# A nanobody against a RelE/ParE family toxin

The target is a RelE/ParE family toxin from a type II toxin-antitoxin system of Roseburia inulinivorans, possibly a single domain of the protein.

Target sequence: MFKIIFYEDKNGKCELQRYLIELKRKADNGNKNARINLNKIVAYIDMLEEMGTRIGEPITKHLYGEIWELRPQGNRILYAYYENDTFILLHHFKKKTRKTPKRELEKAVNNLQDYRERMEK

The site is mostly helical, with adjoining loops, and combines a hydrophobic patch with acidic side chains.

Starting nanobody: QVQLQESGGGLVQAGGSLRLSCVASGRTGSIKFMVWFRQAPGKERKFVAAIHGDVTIYAESVKGRFTISRDNAKNTVHLQMNSLKPEDTAVYYCHSEDGKVGQQYWGKGTQVTVSS

Backbone model:
């Protein structure tokens, strides 16, 4: 089993966590699309936690350098392996195209660098 | 410990159907999801379908033709395979993991052969 960490910026803000909380609120209030979306994201994160990258496509895919991508339909979560059997979920965005835009990849790389710099202190 | 046992494989004509079953036994309470993989001769094992709660996931090559489902009362996962093609010929394995102890479970596999 791997450990899953949600990246937080220097102000403690985690956009993915806030998005999941809002999805849960909508789903609990009867929004069926929010329930479906939430359940998919949770399932993909659980599979990453249990199998790591061994699950393979279509669930996860290596993108560039240290950055990997979870691919729940409609959403993308960029993540990286960090020491001690840990995955860090770095950046979330809604899928608009088949290819991951360069700007989203750059965001994940910057977040990973920010995380490393703060952990090394 | 968990044991997984596949059944339902066989020889079938292209366009036909088969239903695979994977029965889990032992201490199954920690299993969160079940995955079907397949392995054609000389090729790497490939993802086919997974089920986690009500969430189902399919490889693109089988979407619309295969359906994964779960019978929790019998600790059984099924893979209904319709419109079978020769490309579906492989040994099919069910797989799960026990997250608490990091233990991987694999069935022995069941052969599916689709003749043209």
């Amino acid at each position: 089993m791997f450990k899953i960490i949600f990246y937080e910026d220097k102000n403690g803000k985690c956009e993915l966590q806030r998005y999941l909380i809002e999805l849960k609120r909508k789903a609990d209030n009867g929004n069926k699309n929010a329930r479906i979306n939430l359940n998919k994201i949770v399932a993909y994160i659980d599979m990453l936690e249990e199998m790591g990258t061994r699950i393979g496509e279509p669930i996860t895919k290596h993108l560039y350098g240290e950055i990997w991508e979870l691919r729940p339909q409609g959403n993308r979560i960029l993540y990286a392996y960090y020491e001690n059997d840990t995955f860090i979920l770095l950046h979330h965005f809604k899928k608009k195209t088949r290819k991951t835009p360069k700007r989203e990849l750059e965001k994940a790389v910057n977040n990973l660098q920010d995380y490393r710099e703060r952990m090394e202190k | 410990q968990v044991q997984l046992q596949e059944s339902g494989g066989g020889l079938v004509q292209a366009g036909g159907s088969l239903r695979l079953s994977c029965v889990a036994s032992g201490r199954t309470g920690s299993i969160k999801f079940m995955v079907w993989f397949r392995q054609a001769p000389g090729k790497e094992r490939k993802f086919v379908a997974a089920i986690h709660g009500d969430v189902t996931i399919y490889a693109e090559s089988v979407k619309g033709r295969f359906t994964i489902s779960r019978d929790n009362a019998k600790n059984t996962v099924h893979l209904q395979m319709n419109s079978l093609k020769p490309e579906d010929t492989a040994v099919y394995y069910c797989h799960s993991e026990d997250g608490k102890v990091g233990q991987q479970y694999w069935g022995k596999g069941t052969q599916v052969t689709v003749s043209s």

Numbering runs sequentially along each chain and follows no antibody scheme. All structures and binding effects here are computed, not measured. Each trial edits the parent, the best design so far.

## Trial 1: G99Y

Binder G99, in CDR3, hydrogen bonds to target E50 through its backbone. G99Y ranks lower and is dropped. The tyrosine rests against E50, but the backbone bond is gone, perhaps because it needs glycine's flexibility.

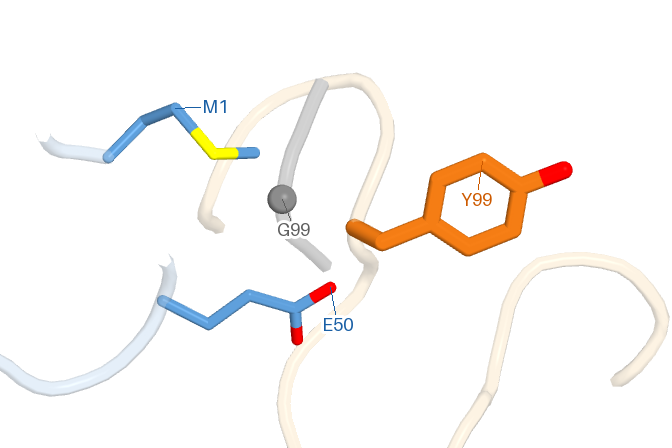
G99Y beside target M1 and E50, with the old residue gray, the new one orange and the target blue. In every panel, a dashed line is a polar contact in that particular model; the text counts only contacts that most of the models share.

## Trial 2: H52S

In CDR2, H52 lies against target A43 and D46 and hydrogen bonds to D46. With H52S, the design is predicted to bind worse. Serine only grazes target M47 and is probably too short to reach the aspartate.

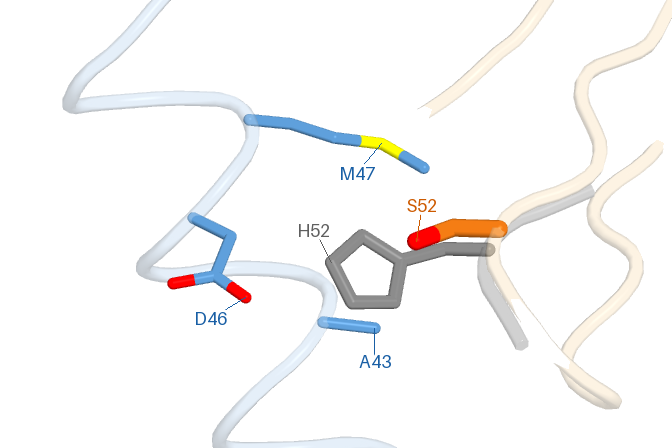
H52S with target A43, D46 and M47.

## Trial 3: H52L and V101S

H52L replaces the same partner of target A43 and D46, while V101S changes a CDR3 residue with no stable contact. The pair comes out far behind in the prediction, and no reliable binding position emerges. Leucine's side chain cannot hydrogen bond to D46, a plausible cause, though the edits are not separated.

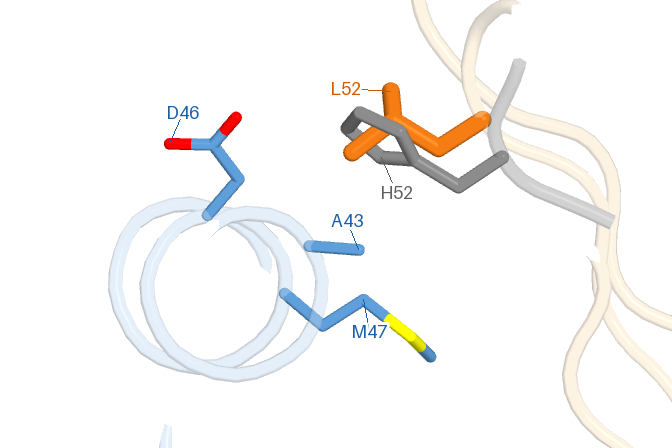
H52L near target A43, D46 and M47.

## Trial 4: I57P and A59G

Both edits fall in CDR2, where I57 contacts target Y44, M47 and I59, and A59 brushes target P58. The design ranks higher and becomes the parent. The new residues keep those partners. Binder F47 gains target I55, and E97 settles against target E50 as G99 loses its bond there. Proline may hold the backbone in a useful shape, though glycine could also contribute.

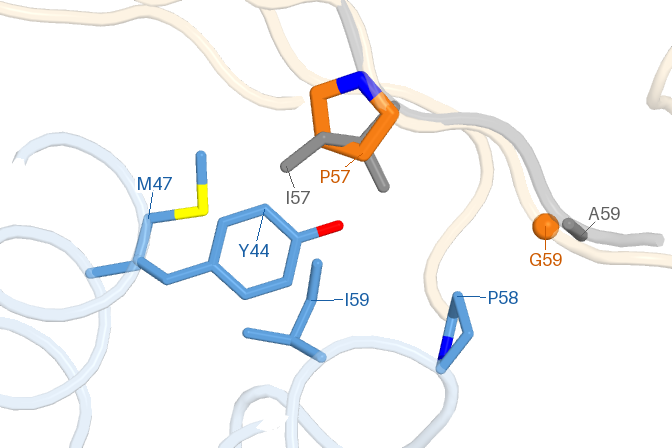
I57P and A59G against target Y44, M47, P58 and I59.

## Trial 5: K32H and F33Y

In the parent's CDR1, K32 forms a salt bridge with target D46, and F33 contacts target M47 and E50. Together, K32H and F33Y are computed to be strongly unfavorable. The binder cannot be placed with confidence. Histidine, being mostly neutral, probably gives up the salt bridge, but either edit could be responsible.

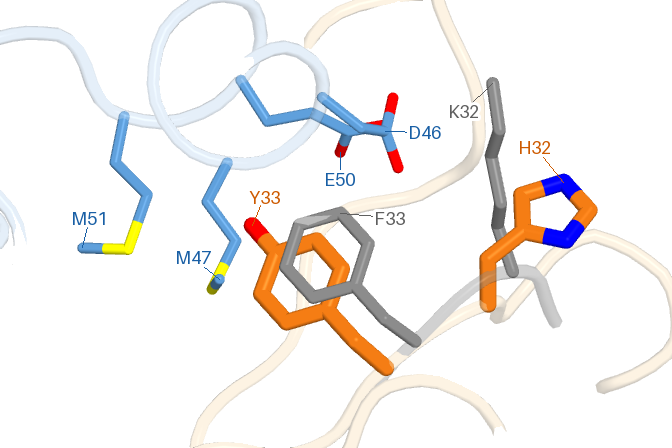
K32H and F33Y with target D46, M47, E50 and M51.

## Trial 6: F33Y

F33Y alone adds a hydroxyl to the ring that touches target M47 and E50. It ranks far lower, again without a dependable placement. This edit is thus enough to hurt this parent, possibly because the polar group is hard to accommodate among these neighbors.

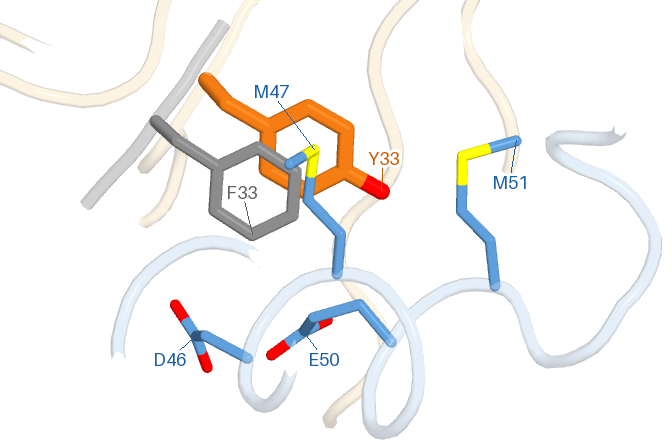
F33Y beside target D46, M47, E50 and M51.

## Trial 7: F33L, V55A and Y58V

F33 sits on target M47 and E50. In CDR2, V55 covers target N39, K40 and A43, and Y58 skims target P58. Shrinking all three is predicted to make binding much worse. L33 keeps its partners and adds target M51, but A55 retains only faint contacts. Lost cover over the helix may account for part of the drop.

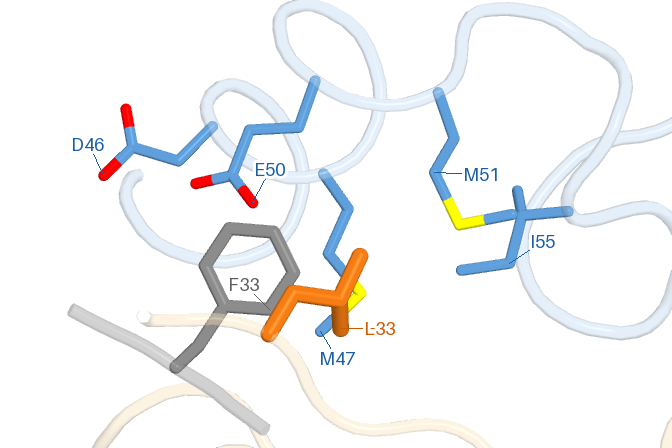
F33L with target D46, M47, E50, M51 and I55.

## Trial 8: G59V

Binder G59 hardly reaches target P58. G59V comes out ahead in the prediction and is carried forward. Valine packs against P58, and G99 regains its backbone bond to target E50. The branched side chain likely fills space beside the nonpolar proline ring.

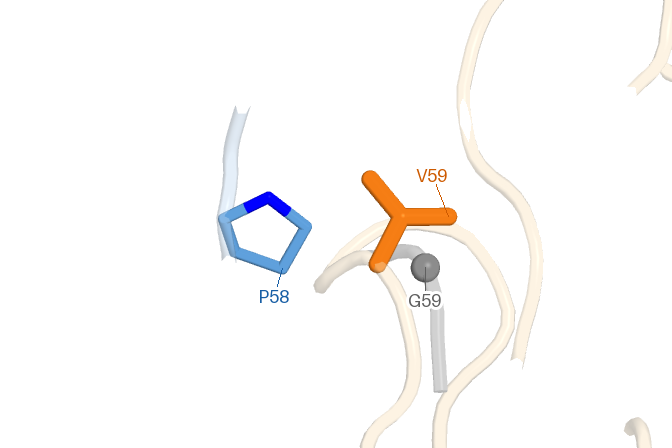
G59V next to target P58.

## Trial 9: P57M and E97R

Binder P57 contacts target Y44, M47 and I59. In CDR3, E97 touches target M51 and pairs with R54, but lies near the like charge of E50. The double edit ranks lower. M57 keeps the same partners, and R97 meets target M1 and forms a salt bridge with E50. However, the binder shifts: F47 and V59 leave target P58, and F33 leaves M51. That lost packing may outweigh the new charge pairing.

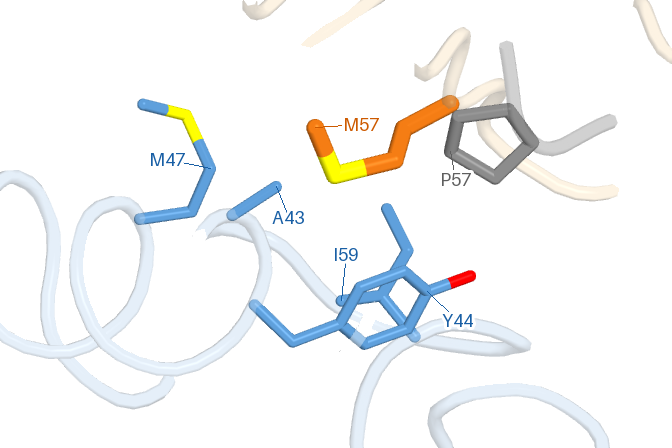
P57M among target A43, Y44, M47 and I59.

## Trial 10: V59A and D98N

V59 rests on target P58, while D98 in CDR3 grazes target E50. These edits are computed to be highly unfavorable. Alanine scarcely reaches P58, N98 brushes target M1, and CDR3 loses its salt bridge to R54 and backbone bond to E50. The result fits a need for valine's bulk, although the CDR3 losses may matter too.

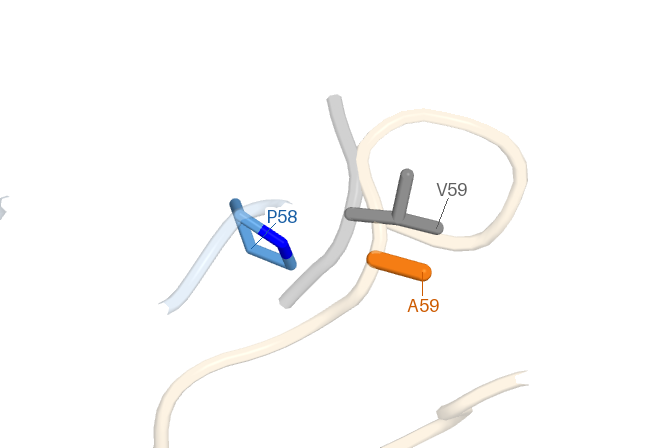
V59A next to target P58.

## Trial 11: F33Y

F33Y is now made in the parent carrying V59, where F33 contacts target M47, E50 and M51. It falls far behind in the prediction. Tyrosine keeps those contacts but makes no hydrogen bond to the target, and binder P57 loses M47. Burying an unpaired hydroxyl may be the cost.

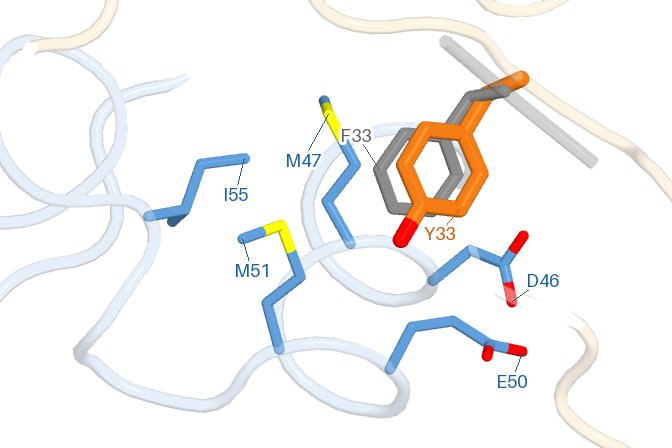
F33Y with target D46, M47, E50, M51 and I55.

## Trial 12: P57Y, V59Q and G99L

P57 lies on target Y44, M47 and I59, V59 lies on target P58, and G99 bonds to target E50. Enlarging all three gives a design that ranks much lower. No trustworthy complex is obtained, so crowding and lost backbone flexibility at 99 are only possible explanations.

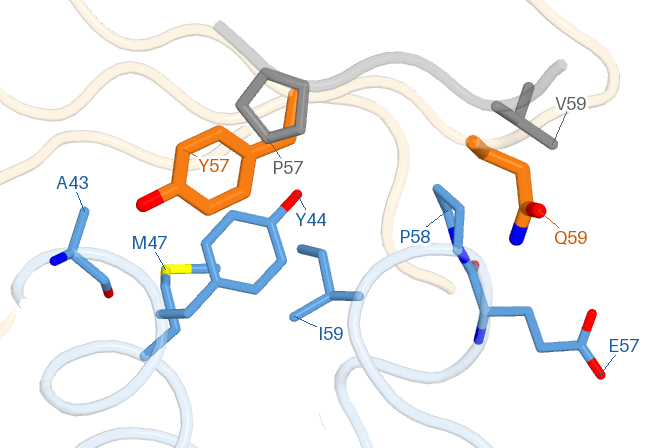
P57Y and V59Q near target A43, Y44, M47, E57, P58 and I59.

## Trial 13: P57I

P57I restores the starting residue where proline touches target Y44, M47 and I59. The reversion is predicted to bind far worse. Isoleucine touches the same residues, so the contacts do not explain the gap. This isolates proline's value in this parent, which may come from its compact ring or restrained backbone.

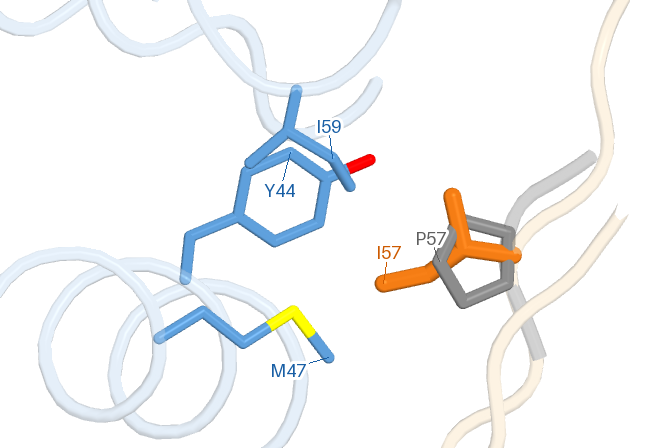
P57I against target Y44, M47 and I59.

## Trial 14: K32R, P57E and G99N

Here K32 only skims target D46, E49 and E50, P57 occupies the Y44, M47 and I59 patch, and G99 bonds to E50. The combination is computed to be very unfavorable, and its placement is uncertain. A glutamate on a hydrophobic patch is a likely liability, though no edit is tested alone.

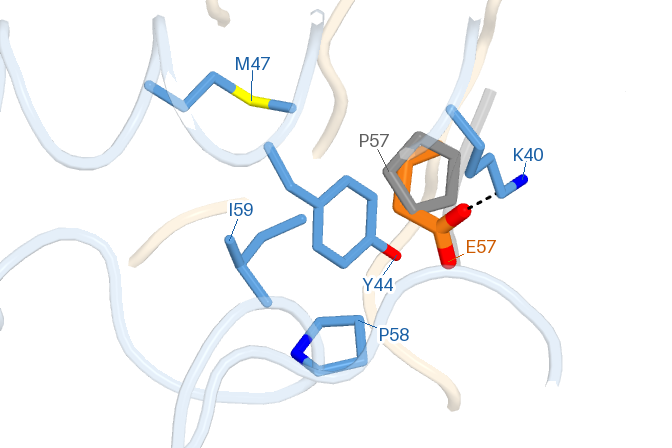
P57E with target K40, Y44, M47, P58 and I59.

## Trial 15: F33L, V35L and D98N

F33 contacts target M47, E50 and M51. V35, also in CDR1, lightly touches target M51 and I55, and D98 grazes E50. The design ranks far below the parent. L35 packs against M51 and I55, but framework residues F37 and F47 lose those respective contacts. L33 and N98 leave E50, and H52 loses its bond to D46. The larger residue at 35 may simply displace its neighbors.

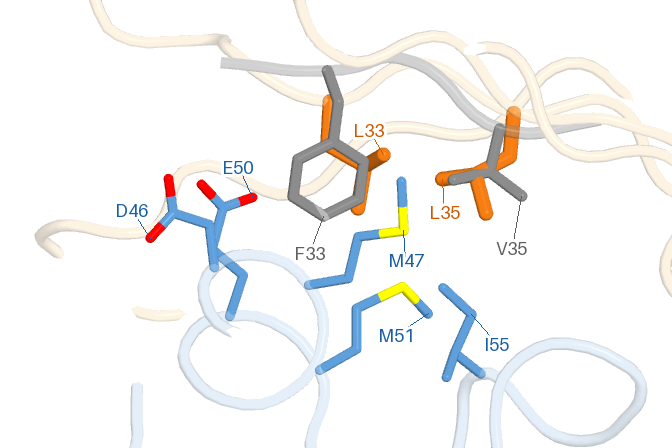
F33L and V35L beside target D46, M47, E50, M51 and I55.

## Trial 16: Y58Q and H95L

Y58 has marginal contact with target P58, and H95 in CDR3 leans on target M51. Much worse binding is predicted for this pair. Both new residues keep those contacts, but the E97 salt bridge to target R54 and the G99 bond to E50 disappear. An indirect disturbance of CDR3 is one possible cause.

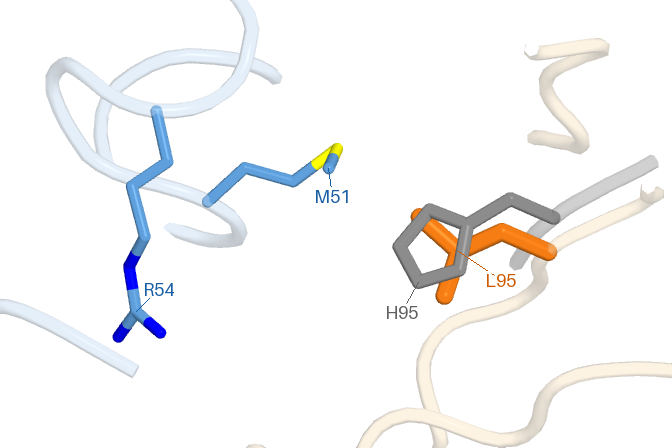
H95L with target M51 and R54.

## Trial 17: H52M, V55Q and D98Y

H52 touches target A43 and bonds to D46, V55 covers target N39, K40 and A43, and D98 brushes E50. The triple edit comes out far behind in the prediction, with no credible placement. As with the other replacements of H52, losing the partner for D46 may contribute.

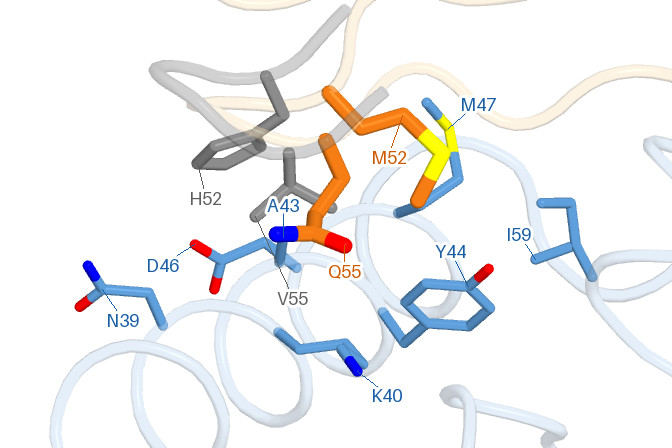
H52M and V55Q near target N39, K40, A43, Y44, D46, M47 and I59.

## Trial 18: F33Y, E97Y and Q104G

F33 contacts target M47, E50 and M51. E97 touches target M51 and pairs with R54 while close to E50, and Q104 in CDR3 skims R54. The design ranks higher, and all three edits enter the parent.

Y33 now hydrogen bonds to target E50 and packs against D46, M47 and E50. Y97 lies on target M1 and E50, G104 grazes E50, and K32 forms a salt bridge with D46, while G99 loses its backbone bond. Removing the negative charge at 97 may let E50 accept the Y33 hydroxyl. Since F33Y alone ranks far lower, its effect appears to depend on one or both companion edits.

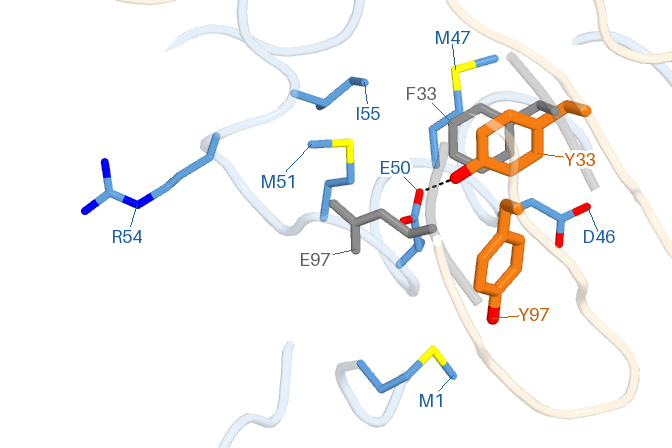
F33Y and E97Y with target M1, D46, M47, E50, M51, R54 and I55.

## Trial 19: G102I and G104Q

In CDR3, G102 and G104 make only glancing contact with target M1 and E50, respectively. Replacing them is computed to be strongly unfavorable. I102 packs against M1, and Q104 touches E50 and hydrogen bonds to its side chain and backbone. These gains do not explain the outcome; the loop may need a shape that glycine permits.

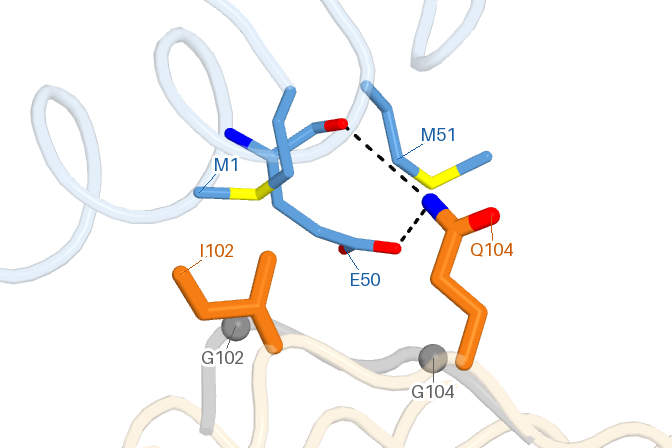
G102I and G104Q beside target M1, E50 and M51.

## The resulting design

The best design comes from trial 18 and ranks far higher than the start, with a confidently predicted interface. Its net edits are F33Y, I57P, A59V, E97Y and Q104G.

Final sequence: QVQLQESGGGLVQAGGSLRLSCVASGRTGSIKYMVWFRQAPGKERKFVAAIHGDVTPYVESVKGRFTISRDNAKNTVHLQMNSLKPEDTAVYYCHSYDGKVGQGYWGKGTQVTVSS

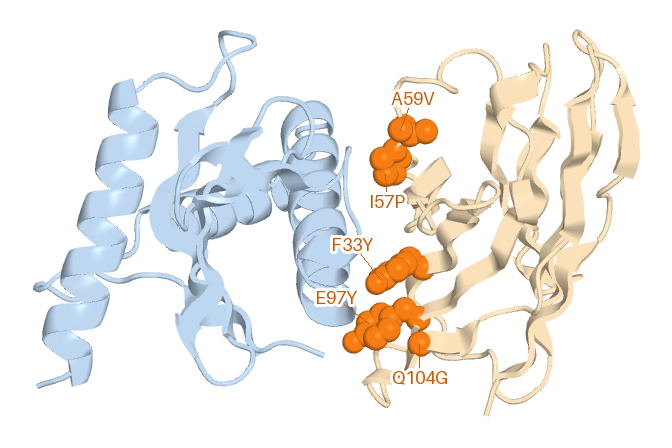
The final complex, with the target pale blue, the binder pale orange and side chains that differ from the start as orange spheres.

## What this target wants from a binder

On the hydrophobic patch, the predictions favor compact nonpolar residues: proline at binder position 57 against target Y44 and I59, and valine at 59 by target P58. V55 covers target N39, K40 and A43, while the framework aromatics F37, F47 and W106 together cover target M51, I55, P58 and I59.

At the acidic residues, they favor hydrogen bond donors: H52 and the positive K32 for target D46, and Y33 and H95 for target E50. Tyrosine at 33 is favored only alongside Y97 and G104; otherwise phenylalanine ranks far higher.

The predictions argue against replacing H52 or P57, shrinking V55 or V59, and adding bulk at the CDR3 glycines, though much of this evidence comes from combined edits. Extra contacts alone do not ensure better predicted binding, especially when they displace existing packing.